The target is a DUF2251 domain-containing protein from an unclassified Hyphomicrobium.

Target sequence: MEKDIFESSVRSLGDLAGVFECDGDDGYFFLFDLKKASGTQGSGVIYVNSASADFGASDVSIKWSKSEDVVGLYIRGILWAAFDQQGRKFGGDYGTQIAPKIPNRVVDQFN

Starting binder: SKRARKIEKMAKRLLIFAIETFKKFGEDTEEAIEKARESTYDFMYDFLYEFFGENEEMKKLLEEVAKVLEKV

This is the structural model for those sequences.
């Protein structure tokens, strides 16, 4: 089964990455702080329920906002999880098939 | 256990990703590996703490993570 997914996006400074790892049952969207000594942001994890996942690696993208202070997980063109500049967590509950409640101010960062 | 294997796989993939990233941003191989081990271990600590808290299962999983990260 091709539900074993590892996708990543490192911002241009090389200090933070969004990472999505999924095995078809459990999915996690990570904020991975590679250079803790150089930043004030910490690491983070958003659980993404993927037990009924109908997506594969080609359906997933990780995008940084233009300012590179917000990072989001897109599944089939819909923002499902995000970390903001302060490391605050948004979304994550894919398995309900209901679009996550992510504030428009966060969604709009990805224009 | 099944959970331990998932945690170890996660740690391995994050380590490889971190090594490649540090090299992409200018670190030599030895420096990249050292920095990647540190950042990956710190991340895995925070991840396991969030899901297990400080208990014996968390400690055992961290020991296995440390072993996995040394086998670059």
């Amino acid at each position: 089964m091709e539900k074993d997914i590892f996708e990543s996006s490192v911002r241009s400074l090389g200090d933070l990455a969004g990472v999505f790892e999924c095995d078809g049952d459990d999915g996690y969207f990570f904020l991975f702080d590679l250079k803790k000594a150089s930043g004030t942001q910490g690491s983070g994890v958003i659980y993404v329920n993927s037990a009924s996942a109908d997506f594969g690696a080609s359906d997933v993208s990780i995008k940084w906002s233009k300012s590179e202070d917000v990072v989001g997980l897109y599944i089939r063109g819909i923002l499902w999880a995000a970390f903001d500049q302060q490391g605050r967590k948004f979304g994550g509950d894919y398995g309900t098939q209901i679009a996550p409640k992510i504030p428009n101010r966060v969604v709009d960062q990805f224009n | 256990s099944k959970r331990a294997r998932k945690i170890e796989k996660m740690a391995k993939r994050l380590l490889i990703f971190a090594i490649e990233t540090f090299k992409k941003f200018g670190e030599d191989t030895e420096e990249a590996i050292e920095k990647a081990r540190e950042s990956t271990y710190d991340f895995m600590y925070d991840f396991l703490y969030e899901f297990f808290g400080e208990n014996e299962e968390m400690k055992k999983l961290l020991e296995e993570v440390a072993k996995v990260l040394e086998k670059v």

All structures and binding outcomes here are computed predictions, not measurements.

## Variant 1

Changing binder Lys6 to Arg, Met10 to Leu, Phe17 to Leu and Phe43 to Arg is predicted to help binding. On helix 1, Arg6 keeps the salt bridge to target Asp23, adds one to Glu21, and trades that to Asp26 for a backbone hydrogen bond. Leu10 stays against target Glu21 and Phe30, while Leu17 shifts from target Phe6, Ala17 and Val19 toward Val10. On helix 2, Arg43 gives up some hydrophobic packing but hydrogen-bonds to the target's Asp33 backbone. No substitution can be credited alone, and all four carry forward as the running best.

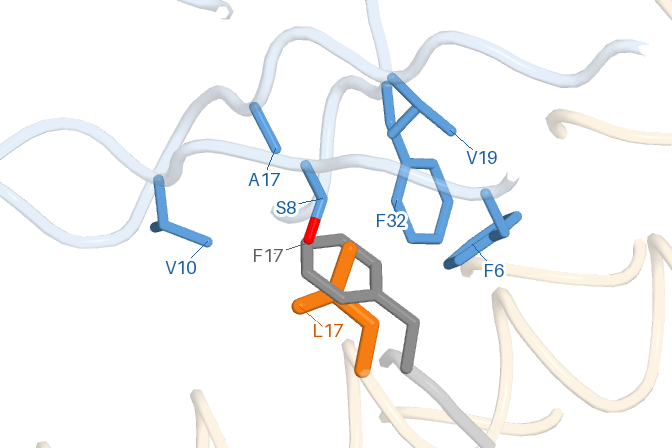
Phe17 to Leu, with the old side chain gray, the new one orange, and target residues including Ser8, Val10 and Phe32 blue. Only one of the repeated predictions is pictured each time, with dashes for its possible hydrogen bonds; some don't hold up in repeat predictions, and the text doesn't count them.

## Variant 2

With Phe25 to His, Arg43 to Phe, Asp46 to Asn and Phe52 to Tyr, predicted binding is preserved. His25 touches only Leu13 of the target's Ser12–Gly14 loop. Phe43 exchanges the backbone hydrogen bond for contact with target Phe30, perhaps an even trade, and binder positions 46 and 52 hardly participate. The running best stands.

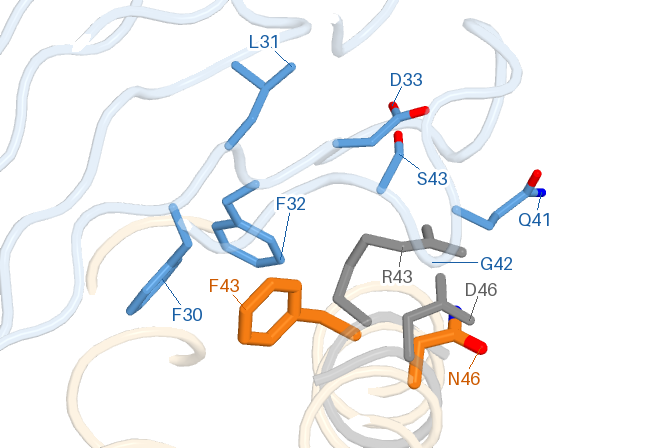
Arg43 to Phe and Asp46 to Asn, near target Phe30, Phe32 and Gly42.

## Variant 3

The variant with Lys9 to Arg, Leu17 to Met, Phe25 to Leu and Ser39 to Val is modelled to bind about as strongly as the running best. Arg9 preserves the salt bridge to target Asp4, and Met17 reaches target Ala17 and Val19. Leu25 covers less of the loop, and Val39, lacking a hydroxyl, loses the hydrogen bond to the target's Leu34 backbone. Gains and losses may cancel, and nothing is kept.

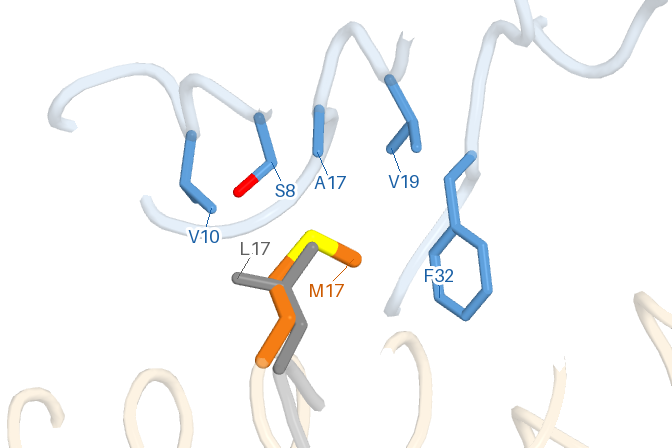
Leu17 to Met, with target Val10, Ala17, Val19 and Phe32.

## Variant 4

For Arg6 to Tyr, Leu17 to Phe, Thr40 to Trp and Phe51 to Gln, the predicted binding outlook is strongly negative. Tyr6 still lies against target Glu21 and Asp23 but cannot pair with their charges. Polar Gln51 loses target Tyr28 and Phe30. These losses probably outweigh the broader packing of Phe17, while Trp40 finds no lasting partner. The set is dropped.

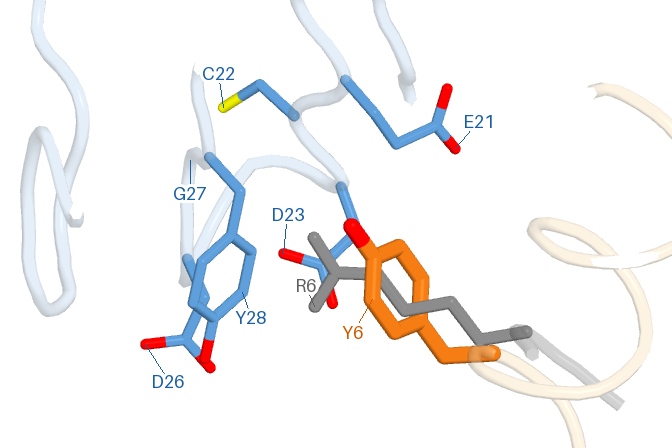
Arg6 to Tyr, beside target Glu21, Asp23 and Tyr28.

## Variant 5

Changing Lys2 to Arg, Arg6 to Tyr, Phe22 to Gln and Thr40 to Trp is predicted to hurt binding severely. Arg2 keeps a salt bridge to target Asp25, and Trp40 meets target Phe32. However, the bridges from binder position 6 vanish again, and Gln22 lets go of target Leu34 and Lys35. Helix 1 is plausibly loosened at both ends, and the running best stays.

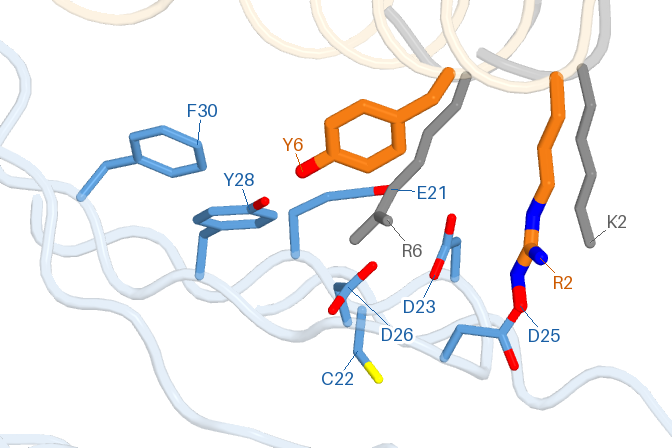
Arg6 to Tyr and Lys2 to Arg, with target Glu21, Asp23 and Asp25.

## Variant 6

Under Leu17 to Arg, Ala18 to Gln, Arg43 to Asp and Phe47 to Leu, computed binding is greatly impaired. The binder cannot be placed reliably, so its new contacts are unknown. The original residues all lay on the target's hydrophobic sheet around Phe30 and Phe32, where burying new polar groups would probably be costly. None is retained.

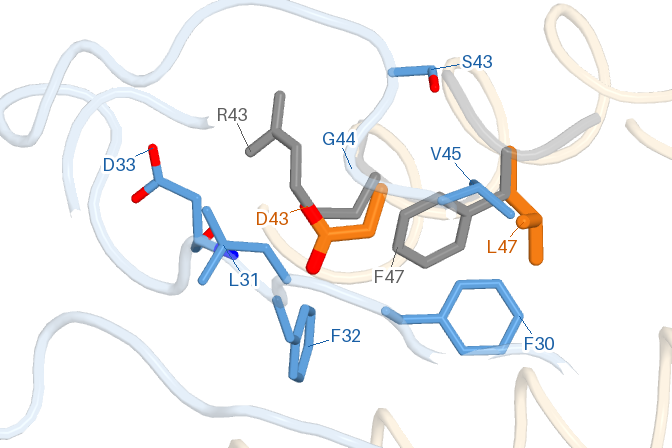
Arg43 to Asp and Phe47 to Leu, laid onto the earlier design's pose near target Phe30, Phe32 and Val45.

## Variant 7

The variant with Lys9 to Asn, Arg13 to Asn, Phe22 to Ile and Glu38 to Gln is expected to bind less strongly than the running best. The short, neutral asparagines forfeit both salt bridges to target Asp4. Ile22, though hydrophobic, fails to hold target Leu34 and Lys35. Either loss could explain the decline, whereas binder position 38 has no stable contact before or after. The variant is set aside.

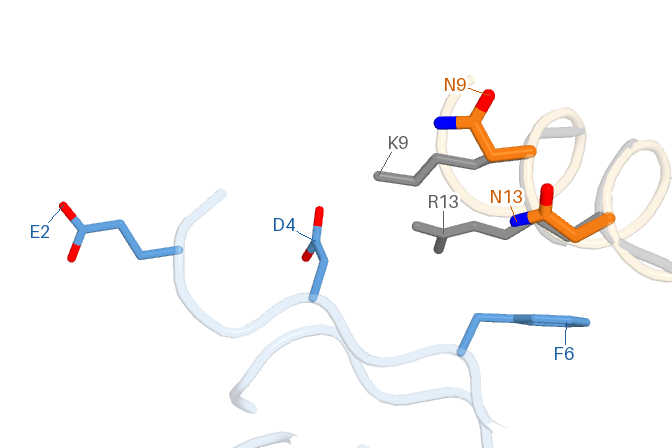
Arg13 to Asn and Lys9 to Asn, with target Asp4 and Phe6.

## Variant 8

For Lys2 to Arg, Lys24 to Glu, Phe25 to His and Arg43 to Lys, the computed outlook is neutral. Lys43 lies across target Phe30 and Phe32 and hydrogen-bonds to the Leu31 backbone, apparently doing much the same job as arginine. His25 bonds to the target's Ser12 backbone, Arg2 loses target Asp25, and Glu24 stays out of contact. The running best is unchanged.

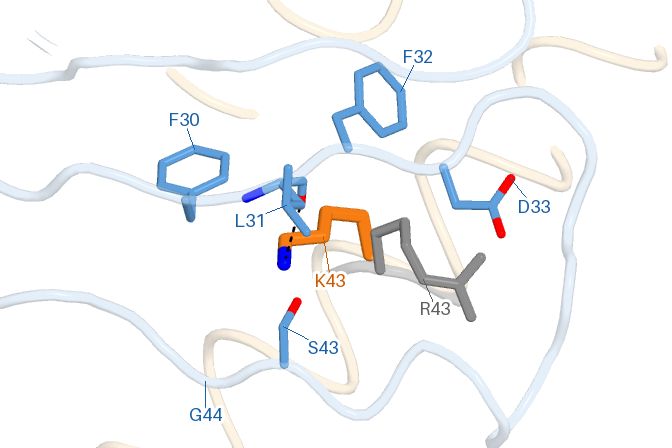
Arg43 to Lys, with target Phe30, Leu31 and Phe32.

## Variant 9

Changing Arg13 to Met, Phe25 to Tyr, Thr40 to Asn and Phe51 to Gln is predicted to hurt binding badly. No dependable pose emerges, so we can reason only from the old contacts. Methionine cannot replace the salt bridge to target Asp4, and glutamine seems a poor match for target Tyr28, Phe30 and Val45. Nothing carries forward.

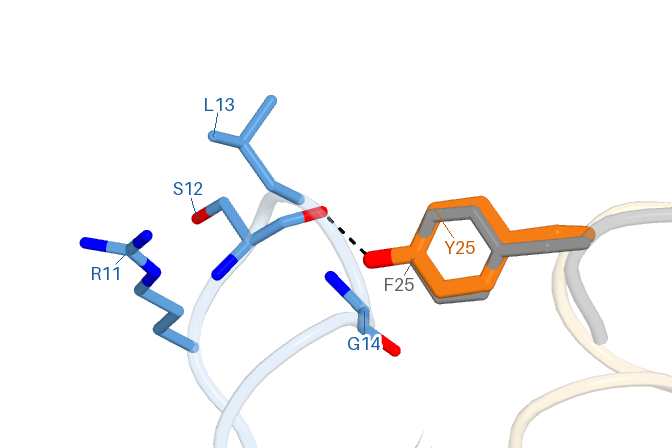
Phe25 to Tyr, beside target Ser12, Leu13 and Gly14.

## Variant 10

With Arg3 to Lys, Phe25 to His, Asp46 to Asn and Phe51 to Val, predicted binding is improved. His25 offers a hydrogen bond to the target's Ser12 backbone, which a phenyl ring cannot, and still touches Leu13. Val51 keeps only target Tyr28, while Lys3 and Asn46 make little or no contact. Elsewhere, binder Leu10, Leu14 and Ala18 gain target Phe6, Phe30 and Leu34, respectively.

His25 made the same bond in neutral variant 8, so that bond alone is an unlikely explanation. Perhaps the smaller valine lets the helices settle differently. All four substitutions enter the new running best.

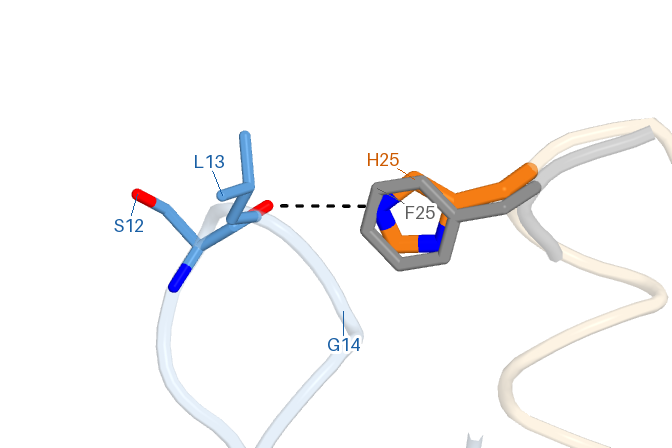
Phe25 to His, beside target Ser12, Leu13 and Gly14.

## Variant 11

The variant with Arg6 to Tyr, Thr21 to Val, Asp42 to Met and Glu50 to Phe is modelled to bind far less strongly than the running best. Its placement is uncertain, but it removes the charges that paired with target Glu21 and Asp23 from helix 1 and with target Lys36 from helix 2. Added hydrophobicity apparently cannot compensate, and the set is discarded.

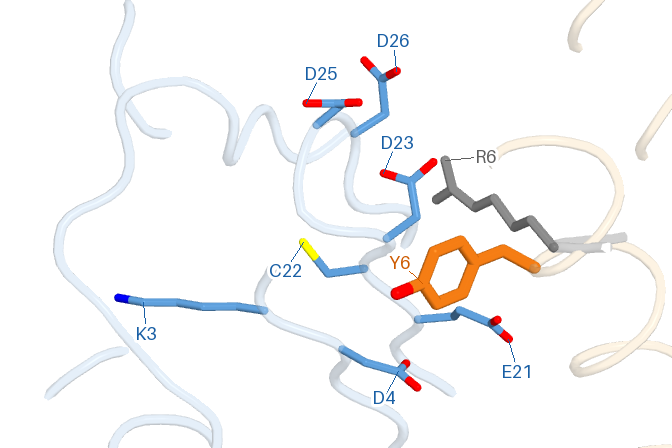
Arg6 to Tyr, with target Glu21, Asp23 and Asp26.

## Variant 12

For Leu14 to Trp, Phe22 to Ser, Glu27 to Lys and Ser39 to Asp, the predicted outlook is sharply negative. Leu14 sat among target Phe6, Val19, Phe30 and Phe32; tryptophan loses Val19 and may be too bulky to nestle there. Ser22 and Asp39 give up packing and a backbone hydrogen bond around target Leu34, and Lys27, in the binder's loop, has no lasting contact. The running best holds.

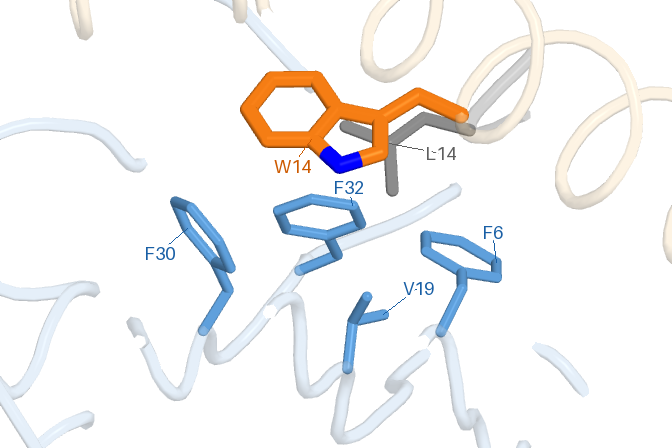
Leu14 to Trp, among target Phe6, Val19, Phe30 and Phe32.

## Variant 13

Changing Lys2 to Leu, Arg6 to Phe, Glu38 to Asp and Ser39 to Asn is computed to hurt binding greatly. The new leucine and phenylalanine both meet target Tyr28, but the bridges to target Glu21 and Asp23 disappear, and binder Leu10 and Leu14 lose aromatic partners. Those losses seem the likeliest cause. Asn39 keeps the backbone hydrogen bond without serine's packing, and Asp38 is out of contact. None is adopted.

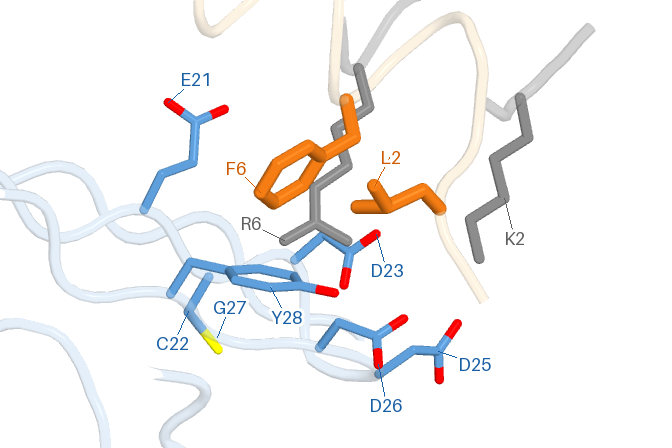
Arg6 to Phe and Lys2 to Leu, with target Glu21, Asp23 and Tyr28.

## Variant 14

Under Lys2 to Tyr, Asp42 to Gln, Arg43 to Trp and Asn46 to Gln, predicted binding is impaired. Trp43 spreads over target Phe30, Leu31, Phe32 and Lys36, and Gln46 hydrogen-bonds to that lysine, while Tyr2 stays unengaged. Gln42, however, loses the salt bridge to target Lys36, which may be worth more than the added contacts. The running best remains.

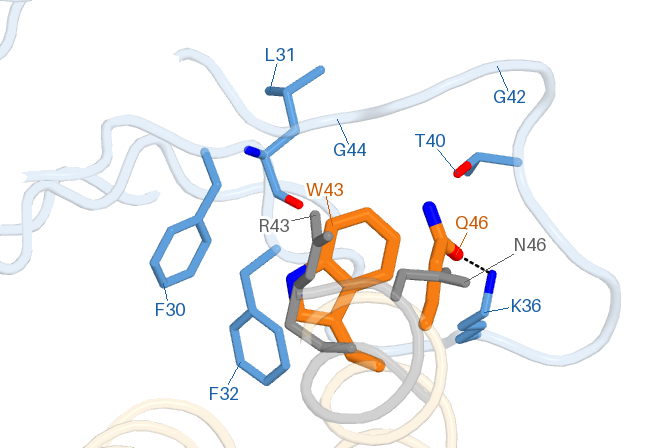
Arg43 to Trp and Asn46 to Gln, with target Phe30, Phe32 and Lys36.

## Variant 15

The variant with binder Leu10 to Phe, Leu17 to Ile, Lys35 to Pro and Glu38 to Gln is expected to bind less strongly than the running best. Phe10 keeps the same partners, Ile17 moves from target Ser8 and Val10 to Phe6 and Phe32, and Gln38 only grazes the surface. The contacts offer no clear explanation, though proline may destabilize helix 2. The substitutions are dropped.

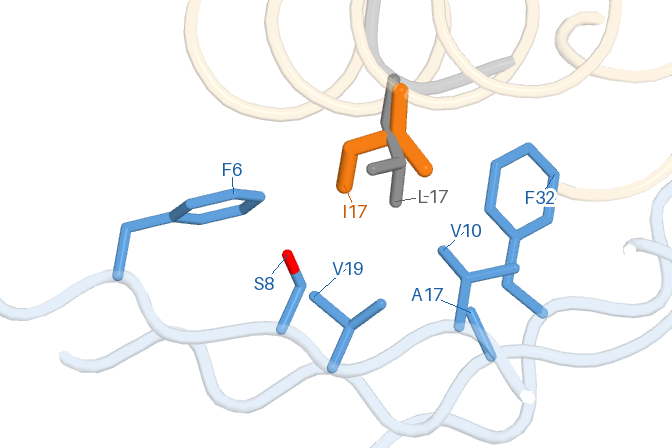
Leu17 to Ile, with target Phe6, Ser8, Val10 and Phe32.

## Variant 16

For Arg6 to Gln, Ala18 to Arg, Phe22 to Asn and Arg43 to Tyr, the modelled outlook is strongly negative. Arg18 hydrogen-bonds to the target backbone at Asp33 and Leu34, and Tyr43 does so at target Gly44. But Gln6 forms no salt bridges, and Asn22 merely brushes target Leu34. As in variant 5, weakening these two anchors is a plausible cause. Nothing is kept.

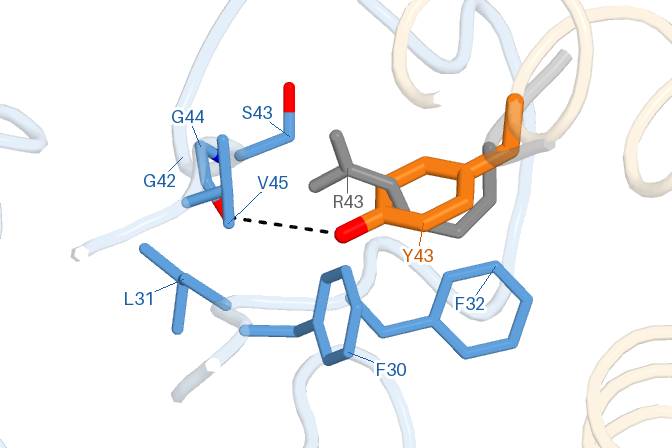
Arg43 to Tyr, with target Phe30, Phe32 and Gly44.

## Variant 17

Changing Arg13 to Thr, Glu38 to Asp, Asp42 to Asn and Asn46 to Gly is predicted to hurt binding severely. The complex is too uncertain to read contacts from. Removing charged partners of target Asp4 and Lys36 probably contributes, and glycine may loosen helix 2. The running best is retained.

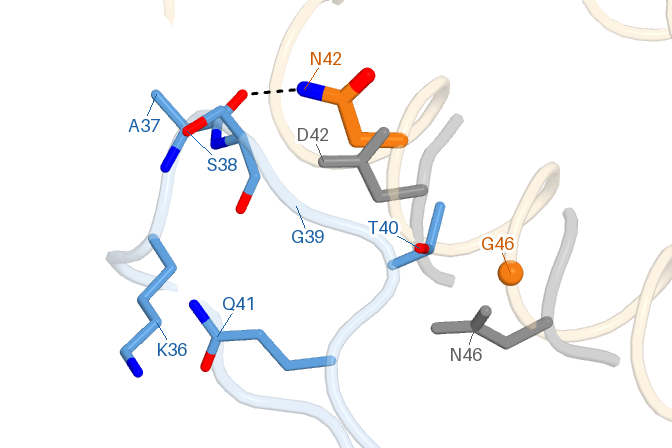
Asp42 to Asn and Asn46 to Gly, near target Lys36 and Gln41.

## What the target wants

The overall best is variant 10, which includes the substitutions of variant 1 and is predicted to bind far better than the start.

Final binder: SKKARRIEKLAKRLLILAIETFKKHGEDTEEAIEKARESTYDRMYNFLYEVFGENEEMKKLLEEVAKVLEKV

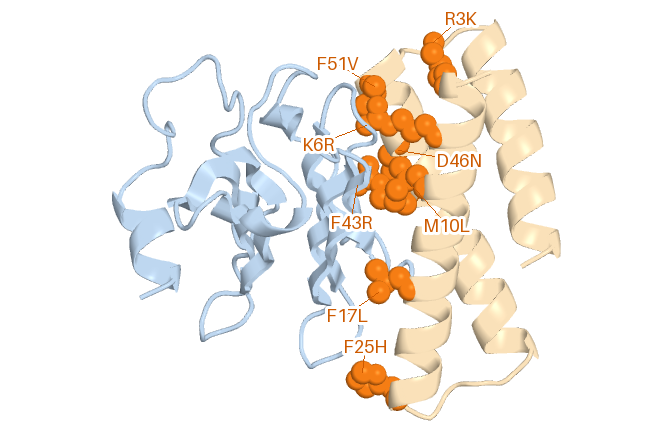
The final complex, with the target pale blue, the binder pale orange and side chains that differ from the start as orange spheres.

Because substitutions always came in groups, preferences at single positions are inferences. The predictions favor a hydrophobic center on the target's sheet, with binder Leu10, Leu14, Leu17, a small Ala18 and Phe47 covering target Phe6, Val10, Val19, Phe30 and Phe32. Beside it, they favor binder Phe22 against target Leu34 and Lys35.

Around this center they favor complementary charges: binder Arg6 for target Glu21 and Asp23, Arg13 and a basic residue at 9 for target Asp4, and Asp42 for target Lys36. Binder His25, Ser39 and Arg43 add hydrogen bonds to the target backbone, though these positions have some latitude. Neutral variants included Leu25, Val39, and Lys43 or Phe43. At binder position 51, a small hydrophobic valine suffices.

The predictions argue against replacing binder Arg6, Arg13, Phe22 or Asp42, since every variant that did so fared worse. They also disfavor sets with bulkier residues at 14 or 18, glutamine at 51, or proline or glycine within helix 2.